A helical surface that mixes long, charged side chains with alanine and leucine poses two chemical problems at once. A binder has to cover the nonpolar patches, and it has to offer partners to the charged groups that it cuts off from water. The site considered here was such a surface, on actin-related protein 2/3 complex subunit 5 from Agaricomycetes.

The target sequence was: MDVNFRKIDVDAFDEDVLLESELYDPDPRTPEQAVAEVKAKAAEVRSSLSKGDIPGALATILDNPPYGSNAEEAKNLTLQTLVTVLNSTKSADIPTVVKSLTSDHQDNLMKYLYKGMAIPGWGDVSGSVLLGWHEKLTEVAGTGCIVRTMTDRRLV

The starting binder, an antibody Fv, was: VH: QVQLVQSGAEVKKPGSSVKVSCKASGGSFSDYAMHWVRQAPGQGLEWMGEIFPKLSTADYNQRFKGRVTITADESTSTAYMELSSLRSEDTAVYYCARDDAEIAAYVLAIWGQGTLVTVSS VL: DIVMTQTPLSLSVTPGQPASISCRSSQSLLRSNGKSSLHWYLQKPGQSPQLLIYEASNRLSGVPDRFSGSGSGTDFTLKISRVEAEDVGVYYCMQNLQSPNTFGQGTKLEIK

Computed backbone of the complex, before any changes:
Amino acid sequence: MDVNFRKIDVDAFDEDVLLESELYDPDPRTPEQAVAEVKAKAAEVRSSLSKGDIPGALATILDNPPYGSNAEEAKNLTLQTLVTVLNSTKSADIPTVVKSLTSDHQDNLMKYLYKGMAIPGWGDVSGSVLLGWHEKLTEVAGTGCIVRTMTDRRLV
Amino acid sequence: QVQLVQSGAEVKKPGSSVKVSCKASGGSFSDYAMHWVRQAPGQGLEWMGEIFPKLSTADYNQRFKGRVTITADESTSTAYMELSSLRSEDTAVYYCARDDAEIAAYVLAIWGQGTLVTVSS
Amino acid sequence: DIVMTQTPLSLSVTPGQPASISCRSSQSLLRSNGKSSLHWYLQKPGQSPQLLIYEASNRLSGVPDRFSGSGSGTDFTLKISRVEAEDVGVYYCMQNLQSPNTFGQGTKLEIK
């Protein structure tokens, strides 16, 4: 709650405007660092997939994903890498894989499922694959995951 | 596995362009970034840029801004590096390199044999 | 650009003796997951560079255990516990924390 000003420039202290930095901590990574980090994660994911380790691949790509406002290349590579893992996973295995994720990774997965459904044809994944994952994630993680995803201002 | 085979040596005049090819065999091409690194005679290694074929995007060392173009042809599993407006100081061995699926890290693990480009006035 | 500084630039070693090469970066190479974006390469005479150590301390399969990497943040070291004749060449550190990827100047290892 701001108090009324006496000698302060009103334009500099407009209480009705919230800066984006006041809503959440900014991503400390520069766009260049974010891209390099995701390239490293993509290499780790490829290694995990070659060993059949789907839970490890997801944990890698879903951990601390880029959310900086200028990090679109990193965000796109993250989504593309995730889609590769989603396409590599047999439908029968999805519930077990989702149960292996931490709560934070489940929330991040939900964010990307919604992002992927909003961008049709991205990364060669079908809408039915995304909906299948969304269904199983919701069954395992509950609707609280959806609520946290919709209220988190850190956009992936 | 994966082998990177580059095009042969070239002799170029100042002001011209050179295009070096790097053909990958054994395994997926589009999932791996292809890097280009050069080495002038008796000098160190200098990263020029990379292309990630799946994203159809290239990233360049700003030192070469406007002179280097990196492309990829997925149908032939071949990456290309074109350097324009050549100068004598561009005389170097040019390498392609990429990561290896068996290493859980984004590093230049697999290297081509190198292509000598000589710029002679 | 992240500047990578190697010392020494040249090293002459009696076979069987240890060697140590330092690499210093102009800023921290630590990623958010605790791994370091620092890698070591060897270029033997007449050959392409070859990866030795990735992420500061991970030895690539097939690299002899006399090679070891250590360090974090801005200061990194490559050690060879007992230098052998086949270790001759130029050693480079490289960072890929952010574009452009940059190499150190190289350290030439020779046998006395």
């Amino acid at each position: 709650m701001d108090v009324n000003f006496r000698k302060i420039d009103v334009d500099a202290f407009d209480e009705d405007v919230l800066l984006e930095s006041e809503l959440y901590d900014p991503d400390p990574r520069t766009p260049e660092q974010a891209v390099a980090e995701v390239k490293a994660k993509a290499a780790e994911v490829r290694s995990s997939l070659s060993k059949g380790d789907i839970p490890g691949a997801l944990a890698t790509i879903l951990d601390n994903p880029p959310y900086g406002s200028n990090a679109e290349e990193a965000k796109n590579l993250t989504l593309q890498t995730l889609v590769t893992v989603l396409n590599s996973t047999k439908s029968a295995d999805i519930p077990t894989v989702v149960k292996s994720l931490t709560s934070d990774h489940q929330d991040n997965l939900m964010k990307y499922l919604y992002k992927g459904m909003a961008i049709p044809g991205w990364g060669d994944v079908s809408g039915s694959v995304l909906l299948g994952w969304h269904e199983k994630l919701t069954e395992v993680a509950g609707t609280g995951c959806i609520v946290r995803t919709m209220t988190d201002r850190r956009l992936v | 596995q994966v082998q990177l085979v580059q095009s042969g040596a070239e002799v170029k005049k100042p002001g011209s362009s050179v295009k070096v090819s790097c053909k990958a065999s054994g395994g997926s091409f589009s999932d791996y970034a292809m890097h280009w690194v050069r080495q002038a005679p008796g000098q160190g290694l200098e990263w020029m840029g990379e292309i990630f074929p799946k994203l159809s995007t290239a990233d360049y060392n700003q030192r070469f801004k406007g002179r280097v173009t990196i492309t990829a042809d997925e149908s032939t599993s071949t990456a290309y590096m074109e350097l324009s407006s050549l100068r004598s100081e561009d005389t170097a061995v040019y390498y392609c390199a990429r990561d290896d699926a068996e290493i859980a890290a984004y590093v230049l693990a697999i290297w081509g044999q190198g292509t000598l480009v000589t710029v002679s006035s | 650009d992240i500047v990578m500084t190697q010392t020494p630039l040249s090293l002459s070693v009696t076979p069987g003796q240890p060697a140590s090469i330092s690499c210093r970066s102009s800023q921290s190479l630590l990623r958010s997951n605790g791994k370091s974006s620092l890698h070591w390469y060897l270029q033997k005479p007449g050959q392409s560079p070859q990866l030795l150590i990735y992420e500061a301390s991970n030895r690539l399969s097939g690299v002899p255990d006399r090679f070891s990497g250590s360090g974090s943040g801005t200061d990194f070291t490559l050690k060879i516990s007992r230098v052998e004749a086949e270790d001759v060449g130029v050693y480079y550190c490289m960072q890929n924390l952010q574009s452009p990827n940059t190499f150190g100047q190289g350290t030439k290892l020779e046998i006395k």

Binder residues are marked HC for the heavy chain or LC for the light chain, and are numbered sequentially along each chain. All structures and outcomes were computed predictions of the interface, and none was measured. Each variant was built on, and compared with, the best design up to that point, called the parent sequence.

The first variant changed LC Ser32 to Lys. This CDR-L1 serine had formed hydrogen bonds with target Glu37 and Asn64. Against the target, the substitution made for a far worse predicted binder, with no dependable bound arrangement. A lysine near a glutamate can look attractive, but its charge sits at the end of a long chain, which probably could not fit where a short hydroxyl reached both partners.

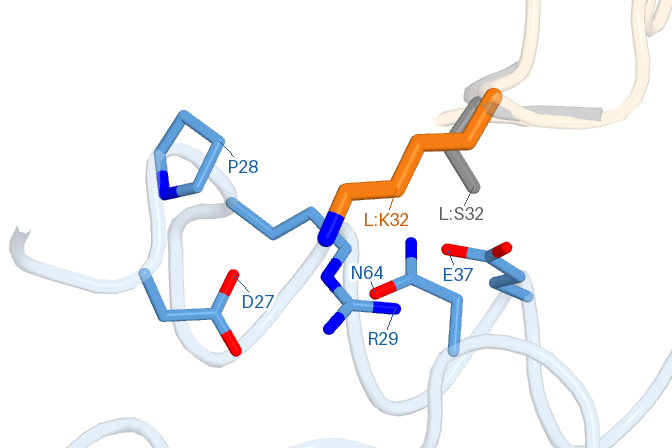
LC Ser32 to Lys is overlaid near target Arg29, Glu37 and Asn64, with the old side chain gray, the new one orange and target residues blue. Throughout, dashed lines are the polar contacts of just the one model drawn; some don't hold up in repeat predictions, and the text doesn't count them.

The second variant combined HC Lys54 to Asn with HC Tyr106 to Phe. The lysine, in CDR-H2, had only grazed target Gln80 and Thr84, while the tyrosine, in CDR-H3, had rested against target Lys39 and Ala40. This binder was predicted to underperform the parent sequence by a wide margin, and it could not be placed reliably. Phenylalanine keeps the ring and loses only the hydroxyl, but that loss could not be separated from the change in CDR-H2.

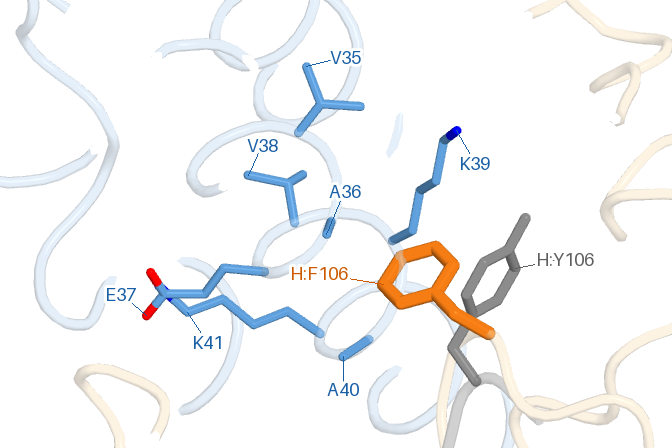
HC Tyr106 to Phe is overlaid beside target Ala36, Lys39 and Ala40.

HC Tyr106 to Leu was then paired with LC Ser37 to Gln. Unlike the tyrosine on target Lys39 and Ala40, this CDR-L1 serine had no consistent partner. The predictions marked the pair as a likely large setback and left its contacts unresolved. A branched leucine may have covered the helix less well than a flat ring, although the larger glutamine could also have disturbed its own loop.

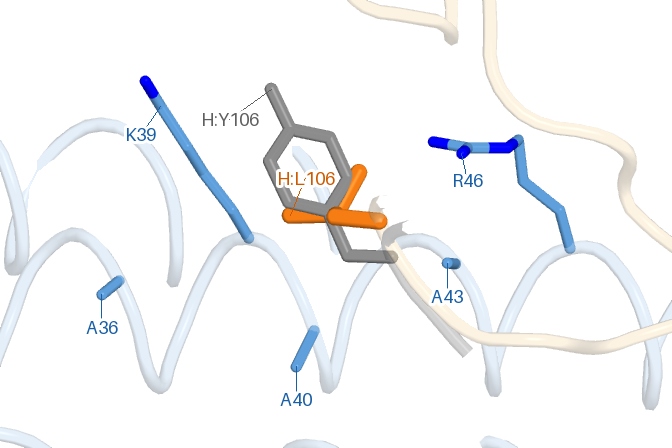
HC Tyr106 to Leu is shown with target Lys39, Ala40 and Ala43.

In CDR-H1, HC Asp31 to Gln replaced a residue whose backbone had hydrogen-bonded to target Arg46. Introducing it sharply decreased the predicted affinity, and no trustworthy complex emerged. A backbone bond can in principle survive a change of side chain, so the aspartate probably contributed something more, perhaps a compact negative group near the arginine or support for the loop's shape.

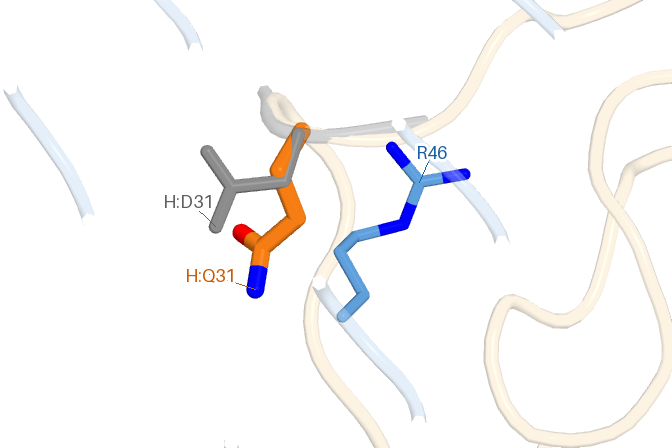
HC Asp31 to Gln is overlaid next to target Arg46.

Next came HC Tyr32 to Asp with LC Ser32 to Met. The CDR-H1 tyrosine had leaned on target Arg46, and the serine had bonded to target Glu37 and Asn64. The variant was computed to be strongly affinity-lowering, and its position on the target was uncertain. Methionine cannot reproduce the hydroxyl's hydrogen bonds, and aspartate offers arginine a charge but no broad ring, so either substitution could have been responsible.

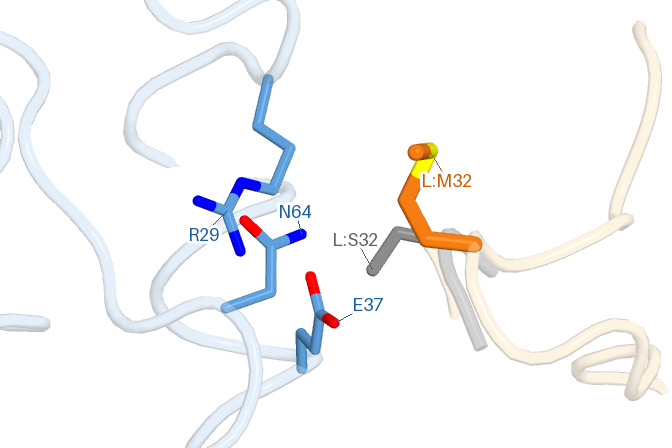
LC Ser32 to Met is overlaid among target Arg29, Glu37 and Asn64.

Another variant joined HC Lys54 to Met with LC Asn101 to His. The lysine had lain just within reach of target Gln80 and Thr84, and the asparagine, in CDR-L3, had made no lasting contact. Together the substitutions made for a better predicted binder, and both were carried into the new parent sequence.

The backbone of HC Met54 formed a hydrogen bond with target Gln80, while LC His101 found no regular partner. Elsewhere, HC Asp31 settled against target Arg46, HC Leu55 met target Lys39, and HC Asp59 formed a salt bridge with that lysine. Removing a positive charge from a loop facing basic residues may have allowed a closer fit, but neither substitution was tested alone, so neither could take the credit.

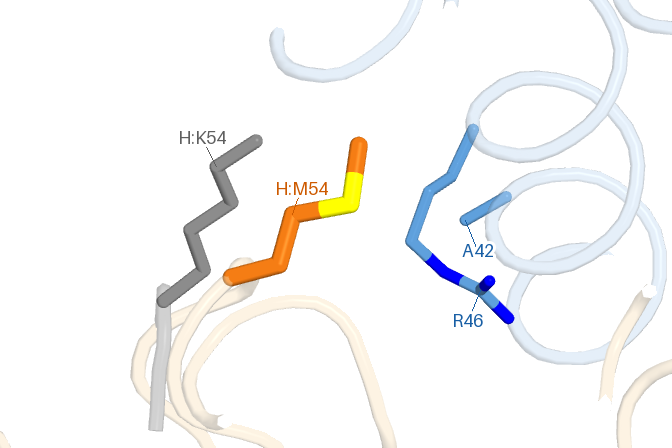
HC Lys54 to Met is overlaid near target Ala42 and Arg46.

On this background, HC Glu50 to Tyr was combined with HC Ala105 to Tyr. The CDR-H2 glutamate had lain against target Lys39 and formed a salt bridge with it, and the CDR-H3 alanine had brushed target Ala43. The binder was predicted to fall far short of the parent sequence, with no clear binding geometry. Losing the lysine's charged partner and crowding the helix with large rings were both plausible causes.

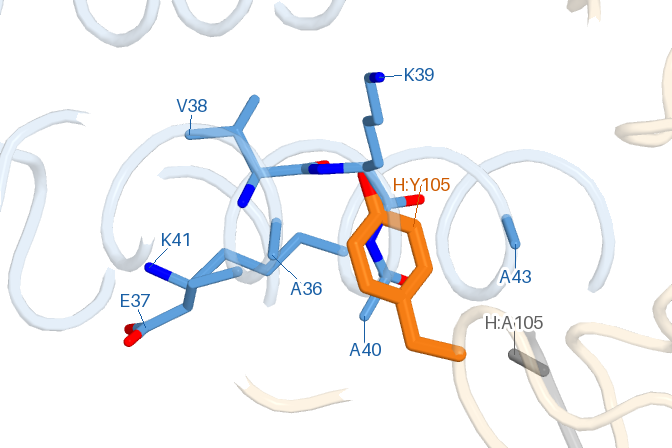
HC Ala105 to Tyr is overlaid beside target Lys39, Ala40 and Ala43.

HC Tyr106 to Arg changed only the residue covering target Lys39 and Ala40. By the computed ranking it was likely a major setback, and no reliable contacts could be assigned. The methylene groups of lysine and the methyl of alanine form a nonpolar surface that presumably suited the tyrosine ring. Arginine was more flexible and would also have brought a positive charge close to the lysine.

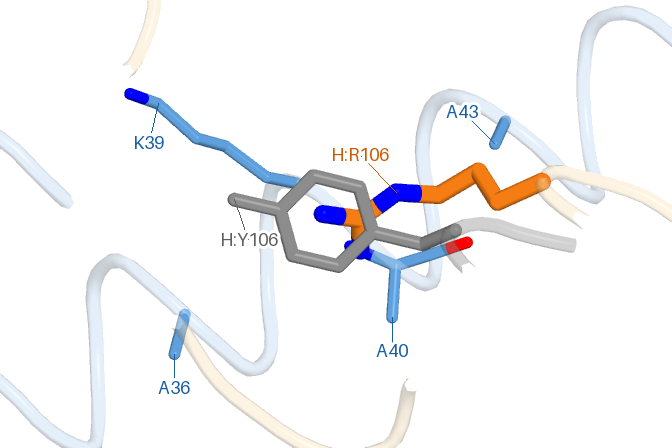
HC Tyr106 to Arg is shown with target Ala36, Lys39 and Ala40.

The following variant carried HC Thr57 to Val and HC Ala104 to Pro. The CDR-H2 threonine had sat against target Leu77, whereas the CDR-H3 alanine had no stable contact in this parent sequence. Introducing the pair decreased the predicted affinity.

HC Val57 merely skimmed target Glu73, and HC Pro104 lightly touched target Ala43, Glu44 and Ser47. HC Phe52 gained packing with target Leu77, as did HC Met54 and HC Leu55 with target Gln80. Target Lys39, however, lost its packing with HC Glu50 and HC Leu55 and its salt bridge with HC Asp59. CDR-H2 seemed to have shifted away from that lysine at a net cost, though either substitution might have driven the shift.

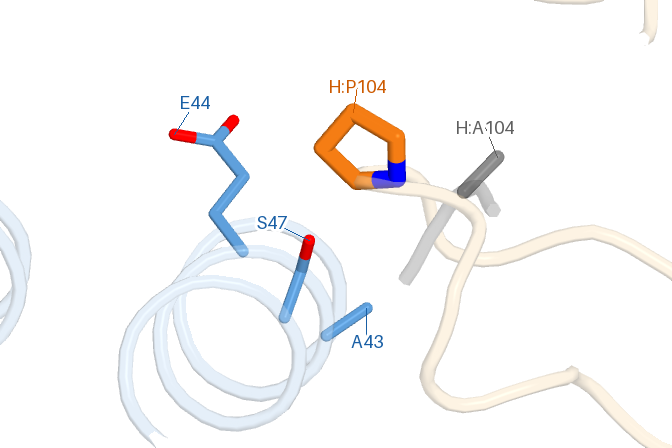
HC Ala104 to Pro is overlaid near target Ala43, Glu44 and Ser47.

LC Leu60 to Ala shortened a CDR-L2 side chain that had no persistent contact with the target. The variant was classed as roughly affinity-preserving in the predictions, and the parent sequence was retained. The alanine did not engage the target either, which suggested that the interface depended little on this side chain.

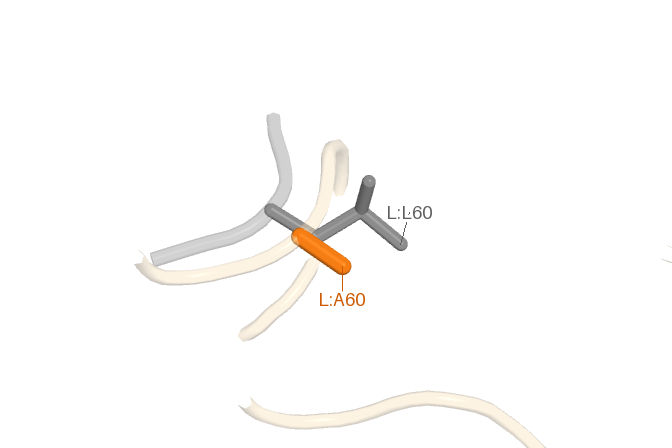
LC Leu60 to Ala is shown, with no target residue near enough to draw.

HC Asp59 to Tyr was then tried with HC Tyr106 to Phe. The CDR-H2 aspartate had been salt-bridged to target Lys39, and the tyrosine had covered target Lys39 and Ala40. The combination made for a much poorer predicted binder, without a convincing bound structure. Both variants containing this phenylalanine had now fared badly, which hinted at a role for the hydroxyl, but each carried a second substitution that could have explained the result.

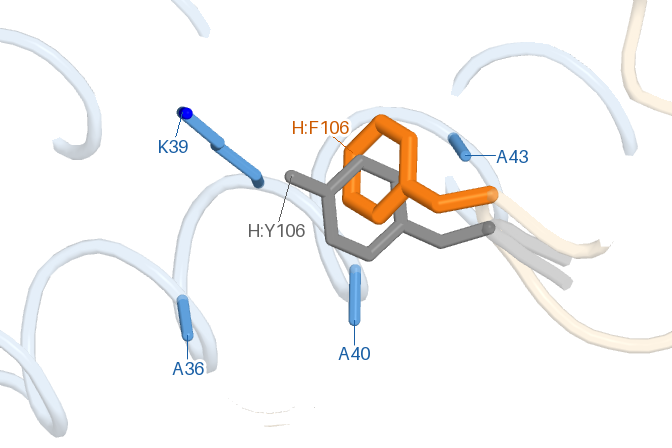
HC Tyr106 to Phe is shown with target Lys39, Ala40 and Ala43.

HC Asp31 to Glu lengthened a residue that had both packed against target Arg46 and bonded to it through the backbone. This binder was expected to underperform the parent sequence severely, and its placement remained unsettled. Glutamate kept the charge and glutamine had removed it, yet both fared poorly. Their shared extra methylene suggested that the short reach of aspartate mattered, and that charge alone was insufficient.

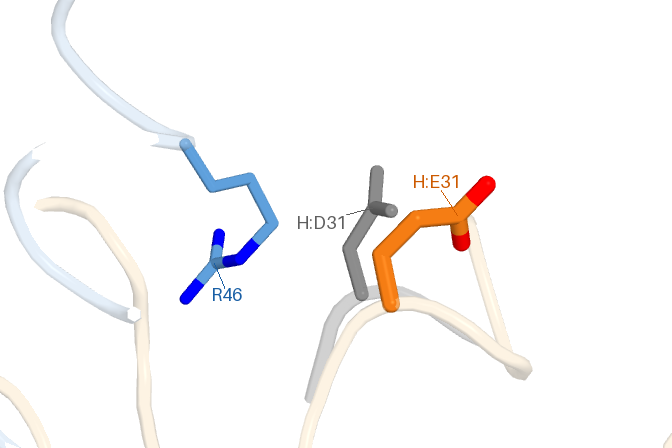
HC Asp31 to Glu is overlaid beside target Arg46.

With HC Tyr106 to Trp, a different aromatic group replaced the ring lying over target Lys39 and Ala40. The modelling indicated a likely large setback and gave no dependable view of the new contacts. Aromatic character was apparently not enough. Taken with the arginine, leucine and phenylalanine variants, this pointed to a space fitted to tyrosine's particular shape, and possibly to its hydroxyl.

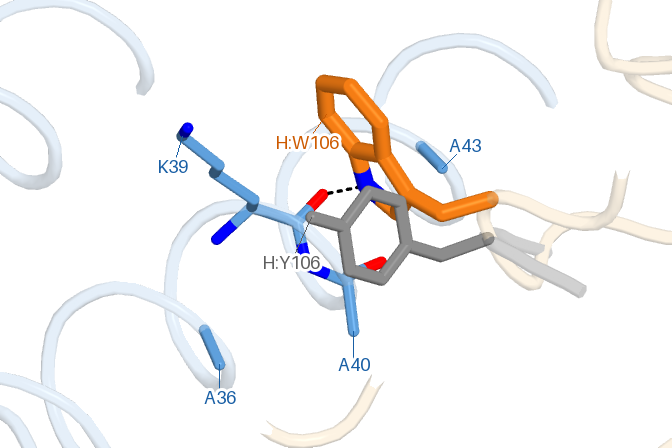
HC Tyr106 to Trp is shown with target Ala36, Lys39, Ala40 and Ala43.

HC Ala58 to Thr altered a CDR-H2 residue that had no sustained contact with the target. Introducing it increased the predicted affinity, and it joined HC Met54 and LC His101 in the parent sequence. The threonine made no regular contact either, and the neighbouring HC Asp59 lost its salt bridge with target Lys39. The contacts therefore did not explain the gain, although a branched side chain might have influenced the loop's conformation.

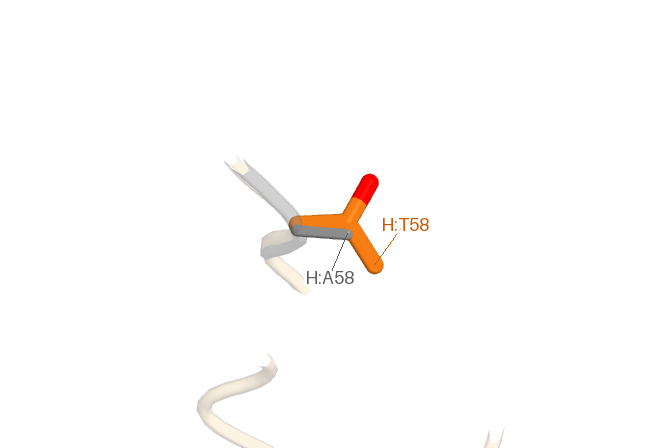
HC Ala58 to Thr is shown, with no target residue within drawing distance.

HC Thr57 to Trp was next combined with LC Ser32 to Asn. The threonine had rested on target Leu77, and the serine had kept its hydrogen bonds to target Glu37 and Asn64. The variant was computed to be strongly affinity-lowering, and no bound orientation was well supported. Tryptophan may have been too bulky, or asparagine, although able to form hydrogen bonds, may have been too long for the serine's place.

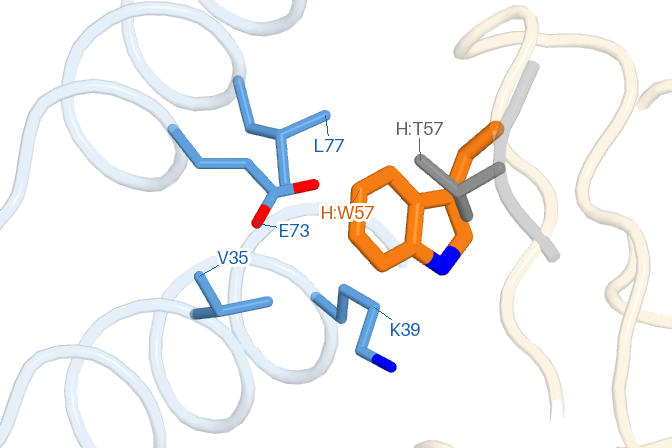
HC Thr57 to Trp is shown with target Val35, Lys39, Glu73 and Leu77.

Another pairing was HC Asp31 to Gln with HC Ala105 to Trp. The aspartate had lain against target Arg46, and the alanine had just reached target Ala43. These substitutions made for a far weaker binder in the predictions, with no interpretable interface. The glutamine had been damaging by itself in an earlier background, so the result said little about the tryptophan.

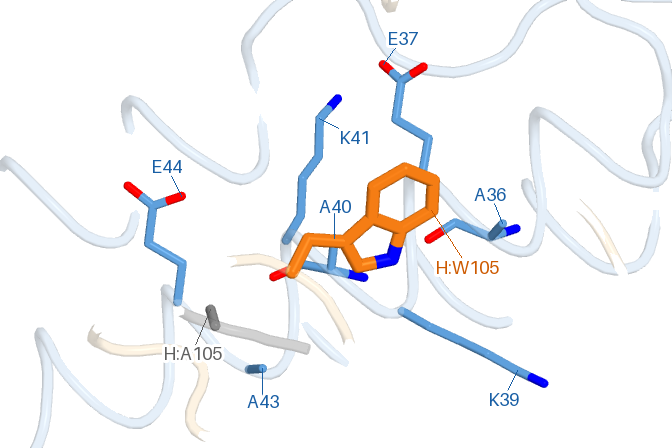
HC Ala105 to Trp is overlaid near target Ala40, Ala43 and Glu44.

HC Asp99 to Met was tested together with LC Arg31 to Tyr. The CDR-H3 aspartate, salt-bridged to target Arg46 in the starting design, now only grazed target Ala43, and the CDR-L1 arginine skirted target Ala36, Glu37 and Ala40. The binder was predicted to trail far behind the parent sequence and could not be positioned with confidence. Such light contacts did not account for so large a loss, and either residue may have helped to shape its loop.

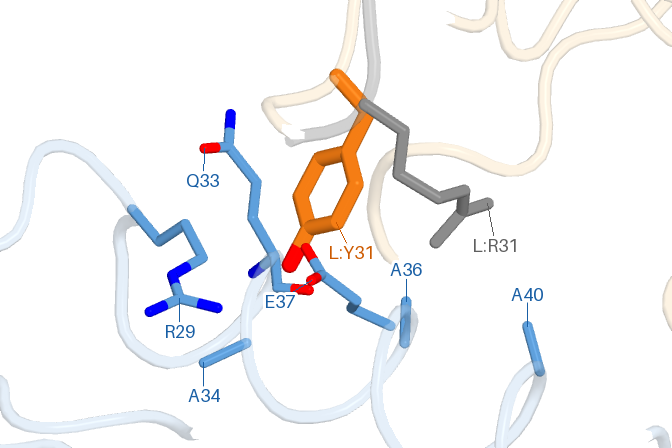
LC Arg31 to Tyr is overlaid among target Gln33, Ala36, Glu37 and Ala40.

The best design overall carried HC Lys54 to Met, HC Ala58 to Thr and LC Asn101 to His. It ranked far above the starting design in predicted binding, and its interface was modelled with moderate confidence.

Its sequence was: VH: QVQLVQSGAEVKKPGSSVKVSCKASGGSFSDYAMHWVRQAPGQGLEWMGEIFPMLSTTDYNQRFKGRVTITADESTSTAYMELSSLRSEDTAVYYCARDDAEIAAYVLAIWGQGTLVTVSS VL: DIVMTQTPLSLSVTPGQPASISCRSSQSLLRSNGKSSLHWYLQKPGQSPQLLIYEASNRLSGVPDRFSGSGSGTDFTLKISRVEAEDVGVYYCMQNLQSPHTFGQGTKLEIK

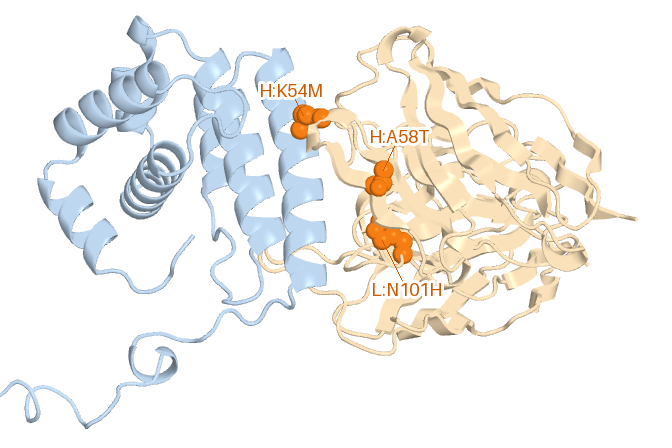
The whole final complex is shown with the target pale blue, the binder pale orange and the side chains that differ from the start as orange spheres.

Overall, the predictions favored a binder that treated target Lys39 as both a charge and a nonpolar surface. An acidic residue at HC 50 paired with its amino group, while HC Phe52, HC Leu55 and HC Tyr106 packed around it, the tyrosine also covering target Ala40. Uncharged CDR-H2 side chains extended this patch, with HC Phe52 and HC Met54 on target Ala42, and HC Leu55 and HC Thr57 on target Leu77.

Around that centre, the predictions favored a short aspartate at HC 31 against target Arg46 and a small hydroxyl at LC 32 for target Glu37 and Asn64. LC Leu97 and LC Gln98 rested on target Gln33, and the binder's glutamine also hydrogen-bonded to it and touched target Glu32. The clearest changes to avoid were lengthening HC Asp31, putting a long side chain at LC 32 and replacing HC Tyr106. Large aromatics at HC 50, 57, 59 and 105 were also disfavored, though only in paired substitutions. The better-ranked variants kept the closely fitted residues and varied positions that had made little or no contact.